User: A tryptophan sits on a loop at this site on a GrpB family protein, the target of a 64-residue minibinder.

Target: MKQRITIEEYNIKWESEFNKLQTLINDVMEDSILSIEHVGSTSIKGLAAKPVLDIDIVIEDYGFFPKVVTKLGAIGYYHQAEWSYKGREAFGRKDAFVPWDGESTDWMEHHLYVCDKESEELRRHIAFRDYLREYEDVAVEYGHLKEELARETKSRTSYSEGKTAFITNILEKIN

Starting binder: MDSERELRELLERRRDELPSEPFEETFANFKMVLEFNPEKFEGMSLDEKFDAILDERLDRFYPF

Predicted complex (target, then binder):
Amino acid sequence: MKQRITIEEYNIKWESEFNKLQTLINDVMEDSILSIEHVGSTSIKGLAAKPVLDIDIVIEDYGFFPKVVTKLGAIGYYHQAEWSYKGREAFGRKDAFVPWDGESTDWMEHHLYVCDKESEELRRHIAFRDYLREYEDVAVEYGHLKEELARETKSRTSYSEGKTAFITNILEKIN
Amino acid sequence: MDSERELRELLERRRDELPSEPFEETFANFKMVLEFNPEKFEGMSLDEKFDAILDERLDRFYPF
């Protein structure tokens, strides 16, 4: 395995780090977006996770996408078509100082995505997050599964796929 | 092209490390990532490119 998968205990600063990013991005986007969502494991209190924020910017529809691309570009994010697909558009950063805020802020590592409000990917992200936020025992179980997979698997592919059955089961319950 | 052939041969050789999705979708994505990011991969062997692309691809799986 080229790189160990590191799972850390939940860190309360993840929420404050997301809030800082949310505030800056909201100020730039103004009325071009509907919301900015904290998703993924770092958005669930008490859940051990890799310390990377996952952020979904929600737009009304793709008519807003060109404007959002321009505004994100002005603060240093660039569209990554190679990591994008309909309903989930990925954005990259040159370095840890993006988004540029007129200071030398060194931001926590994060993945930034833009999703339209009808996106199936967005729907699944929110549903999974909200379920684990509501059912703390399920979130603890997921954290243990991730820790076990991180110890036992020899590749990041095996780690990611080992989680798939658990995730799929949860999403089917929310149906 | 020879570079496409080499990439395909690499992906076939290391197929057991790839996600379960259709092979041709994975191949197209690897090709696109290399085309969009020439500076990032400058000086890497083909196997090093595979490792870097796979790691980033899996970093973007979500929720993770």

Expert: That is the target's Trp83. All structures here are computed, so every effect on binding is a prediction rather than a measurement.

User: Binder Val33, in helix 2, rests against target Glu82 and Trp83. What does V33W do?

Expert: The modelled interaction gets much weaker. No reliable pose emerges, perhaps because the indole is too bulky.

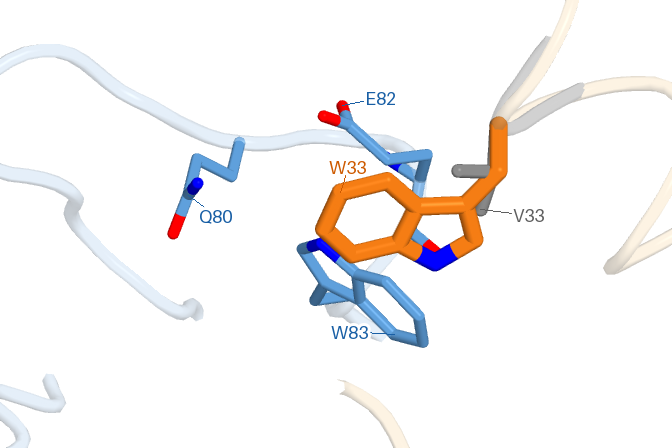
V33W overlaid on the earlier pose, old side chain gray and new orange, with target Gln80, Glu82 and Trp83 blue. Only one of the repeated predictions is pictured each time, with dashes for its possible hydrogen bonds; a bond that most other predictions lack is treated as absent in the text.

User: And V33F+L54N, which also replaces helix 3's Leu54, a residue grazing target Thr157?

Expert: The pair is predicted to be strongly deleterious. Again the binder has no convincing placement; crowding is plausible, but neither substitution is tested alone.

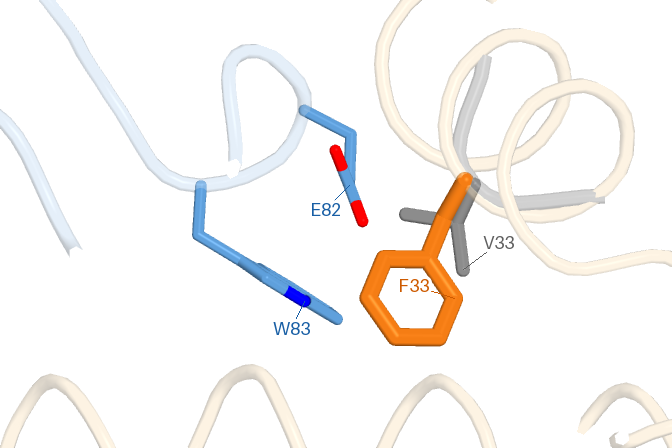
V33F overlaid on the earlier pose, beside target Glu82 and Trp83.

User: Binder Arg57, in helix 3, lies against target Trp83. How about R57K?

Expert: This is expected to be a stronger binder and becomes the incumbent, the design carried forward. Lysine also touches Trp83, so the contacts leave the gain unexplained.

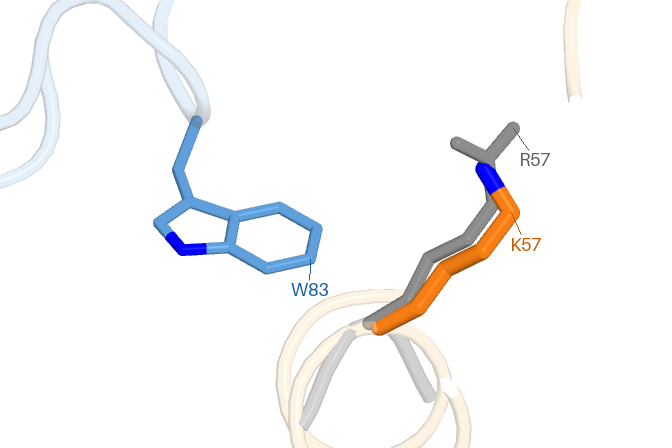
R57K beside target Trp83.

User: In helix 2, binder Asn29 hydrogen-bonds to the target's Glu82 backbone. What comes of N29H?

Expert: The modelled interaction gets much stronger, and N29H joins the incumbent. Histidine keeps that bond and adds packing against target Trp83, while binder Phe61 gains contact with target Trp83, Tyr85 and Arg88. A compact polar ring probably suits both backbone and indole.

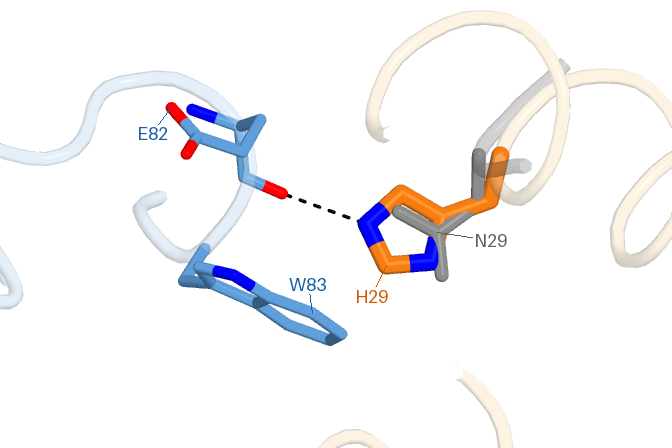
N29H beside target Glu82 and Trp83.

User: Binder Leu58, in helix 3, leans on target Arg156 and Thr157. What about L58Q?

Expert: It is predicted to be deleterious. Glutamine keeps both contacts, reaches target Ser160 and hydrogen-bonds to Thr157, which may not repay the cost of stripping water from its amide.

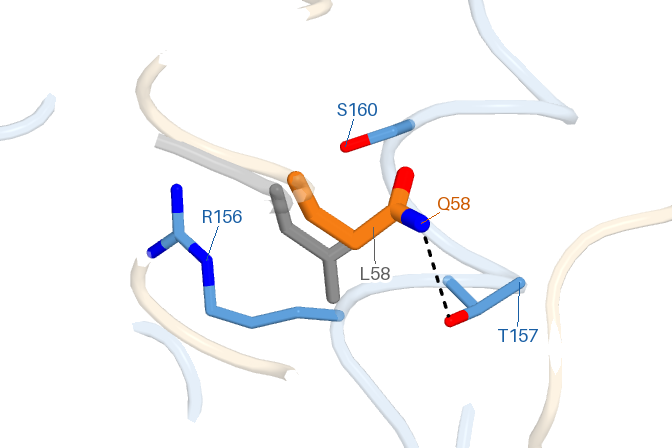
L58Q with target Arg156, Thr157 and Ser160.

User: E56M+L58H changes that leucine plus binder Glu56, which touches target Trp83. What follows?

Expert: A much weaker binder is expected. Met56 still meets Trp83 and His58 hydrogen-bonds to target Thr157 and Ser160, but binder Phe61 leaves target Trp83 and Arg88. Polarity at 58 may contribute, though either substitution could be responsible.

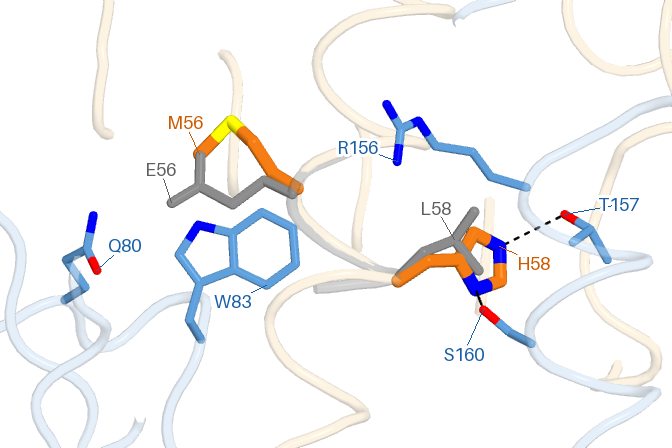
E56M+L58H with target Trp83, Arg156, Thr157 and Ser160.

User: And L58M alone, against the same target helix?

Expert: The prediction is neutral, so the incumbent keeps leucine. Methionine contacts target Arg156, Thr157 and Ser160, suggesting that another nonpolar chain serves about equally well.

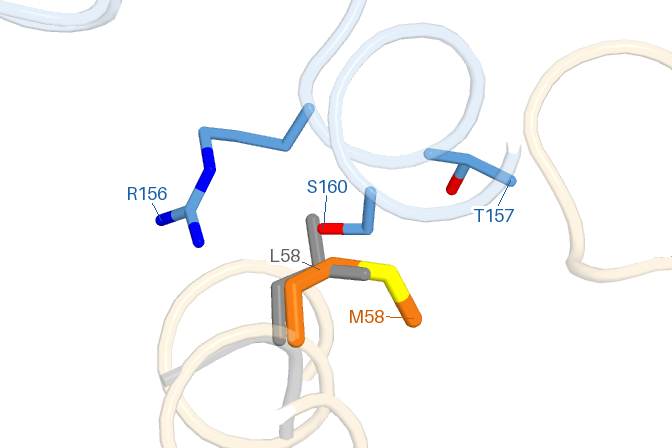
L58M with target Arg156, Thr157 and Ser160.

User: Back at binder Val33, next to target Glu82 and Trp83, how does V33L fare?

Expert: The modelled interaction gets far weaker. Leucine touches both, but binder His29 and Asn37 lose their hydrogen bonds to Glu82. The longer chain probably disturbs the fit against that loop.

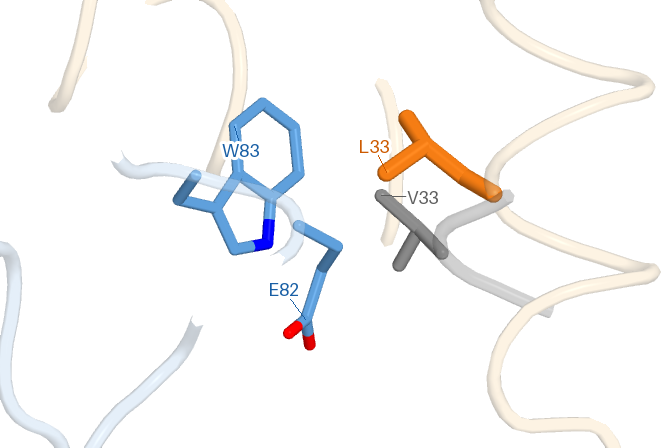
V33L beside target Glu82 and Trp83.

User: What does V33H do in the same spot?

Expert: It is predicted to be strongly deleterious. Histidine keeps valine's partners, yet the same hydrogen bonds disappear. Similar losses from polar and nonpolar replacements point toward size or shape.

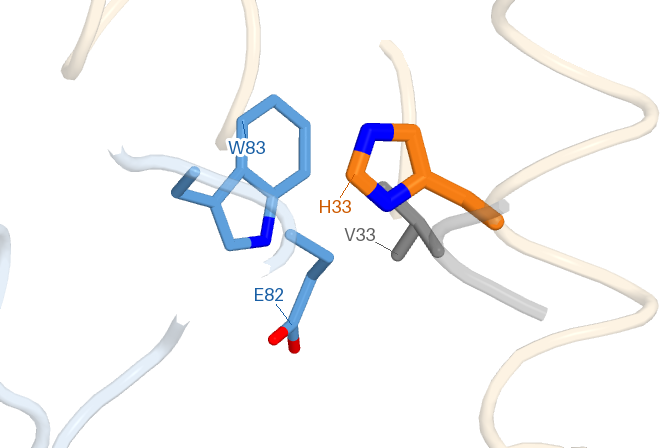
V33H beside target Glu82 and Trp83.

User: In helix 3, binder Asp59 forms salt bridges with target Lys50 and Arg156 and touches His111; binder Glu56 meets target Trp83. What about E56N+D59Q?

Expert: This is expected to be a much weaker binder. The pose shifts: Asn56 stays on Trp83, while Gln59 trades the salt bridges for hydrogen bonds with target Arg88 and, through backbone, Tyr113. Lost charge pairing is a likely cause, although this round cannot separate the substitutions.

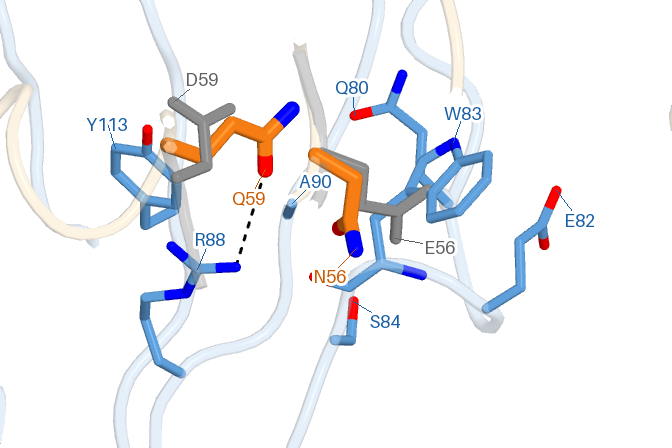
E56N+D59Q, with the old binder overlaid on the new pose, near target Trp83, Arg88 and Tyr113.

User: Binder Lys31, in helix 2, has no lasting target contact, while helix 3's Phe61 nestles against target Trp83, Tyr85 and Arg88. And K31R+F61L?

Expert: The modelled interaction gets weaker. Arg31 finds no steady partner, and Leu61 only brushes Arg88. Losing aromatic packing seems the likelier cause, though K31R is not ruled out.

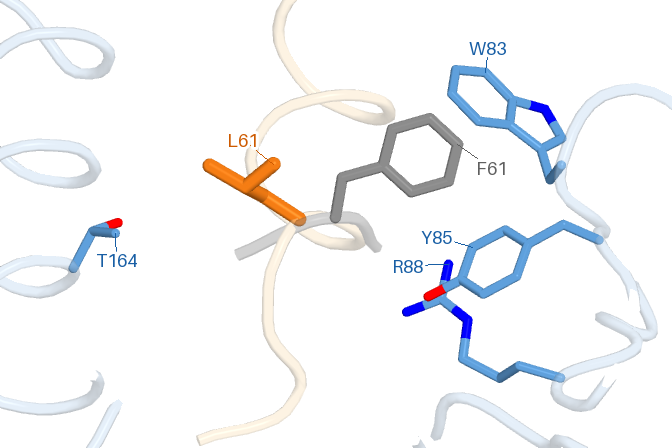
F61L with target Trp83, Tyr85 and Arg88.

User: Binder Arg60, in helix 3, hydrogen-bonds to target Gln80, touches Trp83 and has a backbone hydrogen bond with Arg88. What happens with R60I?

Expert: The predicted effect is strongly deleterious. Isoleucine retains the Trp83 and Arg88 contacts but loses Gln80, and binder Phe61 slips off Arg88. Arginine's reach and polar tip probably matter.

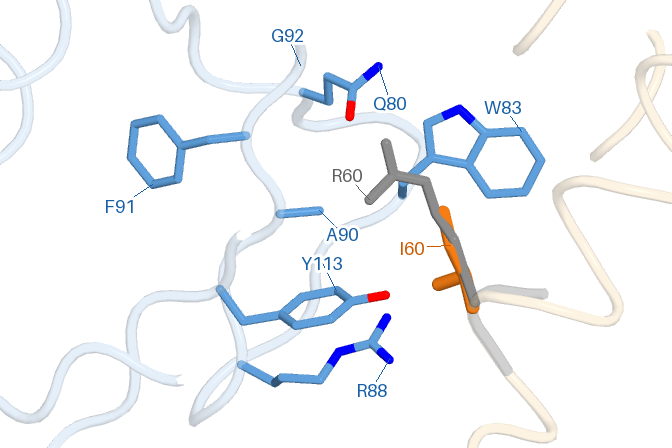
R60I with target Gln80, Trp83 and Arg88.

User: V33I adds one carbon where the binder meets target Glu82 and Trp83. What is its effect?

Expert: A weaker binder is expected, though less severely than with the other replacements there. Isoleucine keeps both contacts, but binder Phe61 loses target Trp83 and Tyr85. Valine-like branching may soften the cost of extra bulk.

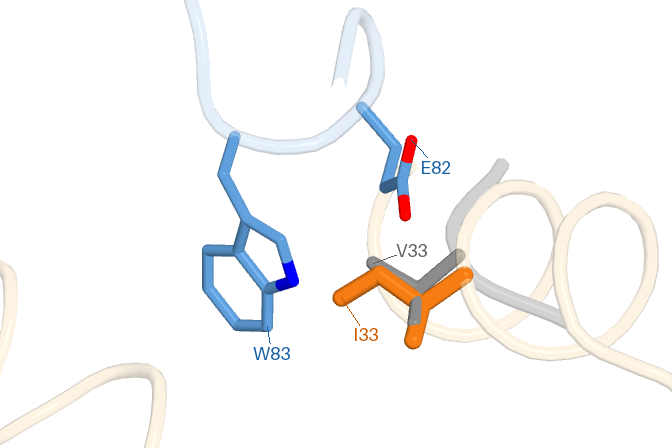
V33I beside target Glu82 and Trp83.

User: Binder Phe36, in helix 2, touches target Glu82. The binder's terminal Phe64 makes backbone hydrogen bonds with target Ser41 and Tyr142 and lies against Arg124, His125, Phe128 and Ile167. How about F36K+F64S?

Expert: The pair is predicted to be beneficial, and both enter the incumbent. Lys36 still touches Glu82. Ser64 gives up the ring's packing and the Tyr142 bond, but adds hydrogen bonding to Ser41 and a backbone bond with target Lys146. Binder Pro63 also engages target Lys163 and Ile167. A small polar end may seat the tail better, but neither substitution can be credited alone.

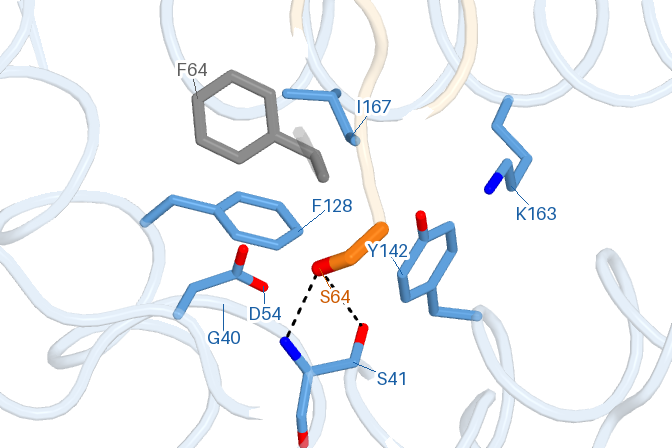
F64S with target Ser41, Phe128, Tyr142 and Ile167.

User: Binder His29 bonds to the target's Glu82 backbone and touches Trp83. What does H29Y do?

Expert: The modelled interaction gets much weaker. Tyrosine preserves both contacts, but binder Lys36 loses target Glu82 and binder Phe61 loses target Arg88. The larger ring may displace its surroundings.

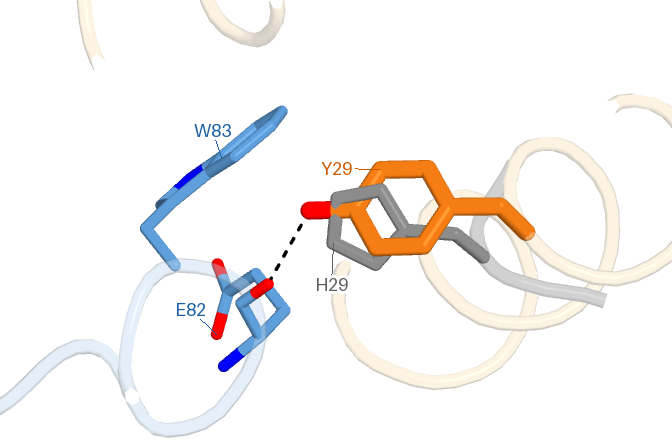
H29Y beside target Glu82 and Trp83.

User: D55E+F61M changes binder Asp55, salt-bridged to target Arg156, and the ring against target Trp83, Tyr85 and Arg88. How does this round go?

Expert: It is predicted to be deleterious. Glu55 hardly reaches Arg156, and Met61 merely skims target Ser160 and Thr164. Either the lost bridge or the lost ring packing could explain it.

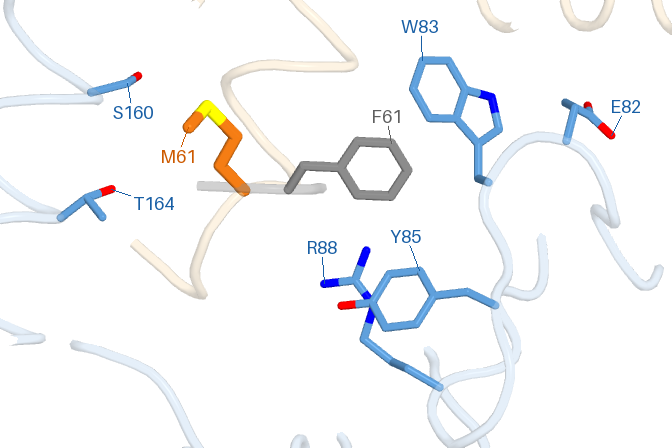
F61M with target Trp83, Tyr85, Arg88, Ser160 and Thr164.

User: Binder Met32, in helix 2, contacts target Glu82; the tail's Pro63 touches target Ile167 and has a backbone bond with Lys163. What about M32H+P63K?

Expert: This is expected to be a weaker binder. His32 keeps Glu82, and Lys63 swaps proline's contacts for a salt bridge with target Asp54. Binder Ser64 also loses target Lys146, so proline may help shape the tail, though M32H could contribute.

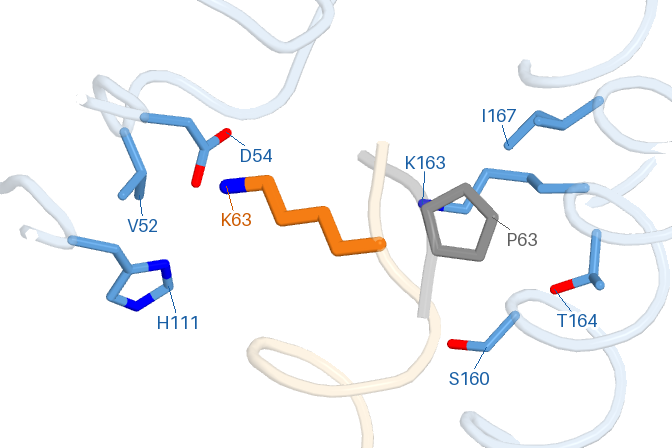
P63K with target Asp54, Lys163 and Ile167.

User: Also in the tail, binder Tyr62 rests on target Ser160 and Glu161. And Y62N?

Expert: The modelled interaction gets weaker. Asparagine touches target Ile167 instead, and binder Phe61 loses target Trp83 and Tyr85. Tyrosine probably helps position its neighbour.

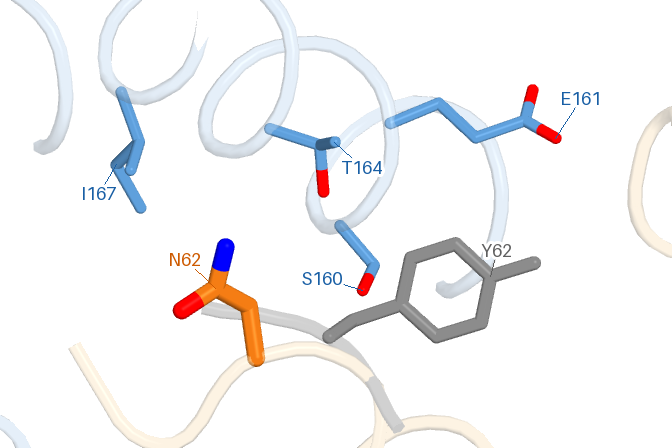
Y62N with target Ser160, Glu161 and Ile167.

User: Which design comes out best, and what does this target want?

Expert: The incumbent, N29H+F36K+R57K+F64S, is expected to be a much stronger binder than the start, with a confidently modelled interface.

Final binder: MDSERELRELLERRRDELPSEPFEETFAHFKMVLEKNPEKFEGMSLDEKFDAILDEKLDRFYPS

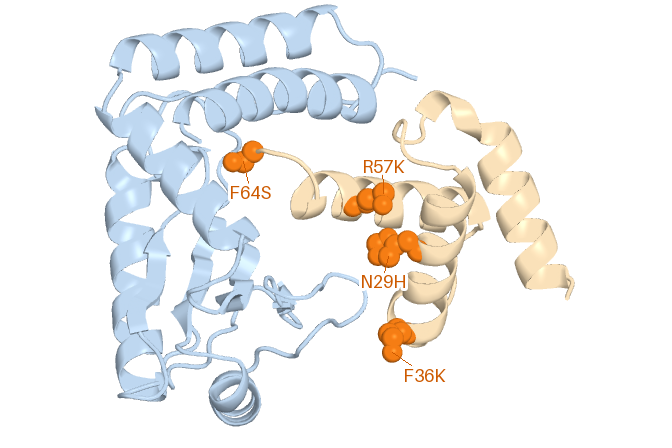
The final complex, target pale blue and binder pale orange, with substituted side chains as orange spheres.

The predictions favor a close fit around target Glu82 and Trp83: a small valine at binder position 33, a compact hydrogen-bonding histidine at 29, a long polar arginine at 60 and probably an aromatic ring at 61. Lysine is preferred over arginine at 57.

Along the target's Arg156 helix, they favor a nonpolar chain at binder position 58 and tyrosine at 62. Paired substitutions more tentatively support aspartates at 55 and 59, facing target Arg156 and Lys50, and a binder tail of Pro63 and Ser64 reaching target Ser41.

They disfavor extra bulk at binder positions 33 and 29, beyond valine and histidine, and polar chains at 58. A new hydrogen bond or salt bridge is no guarantee of a predicted gain, especially when neighbouring contacts are lost.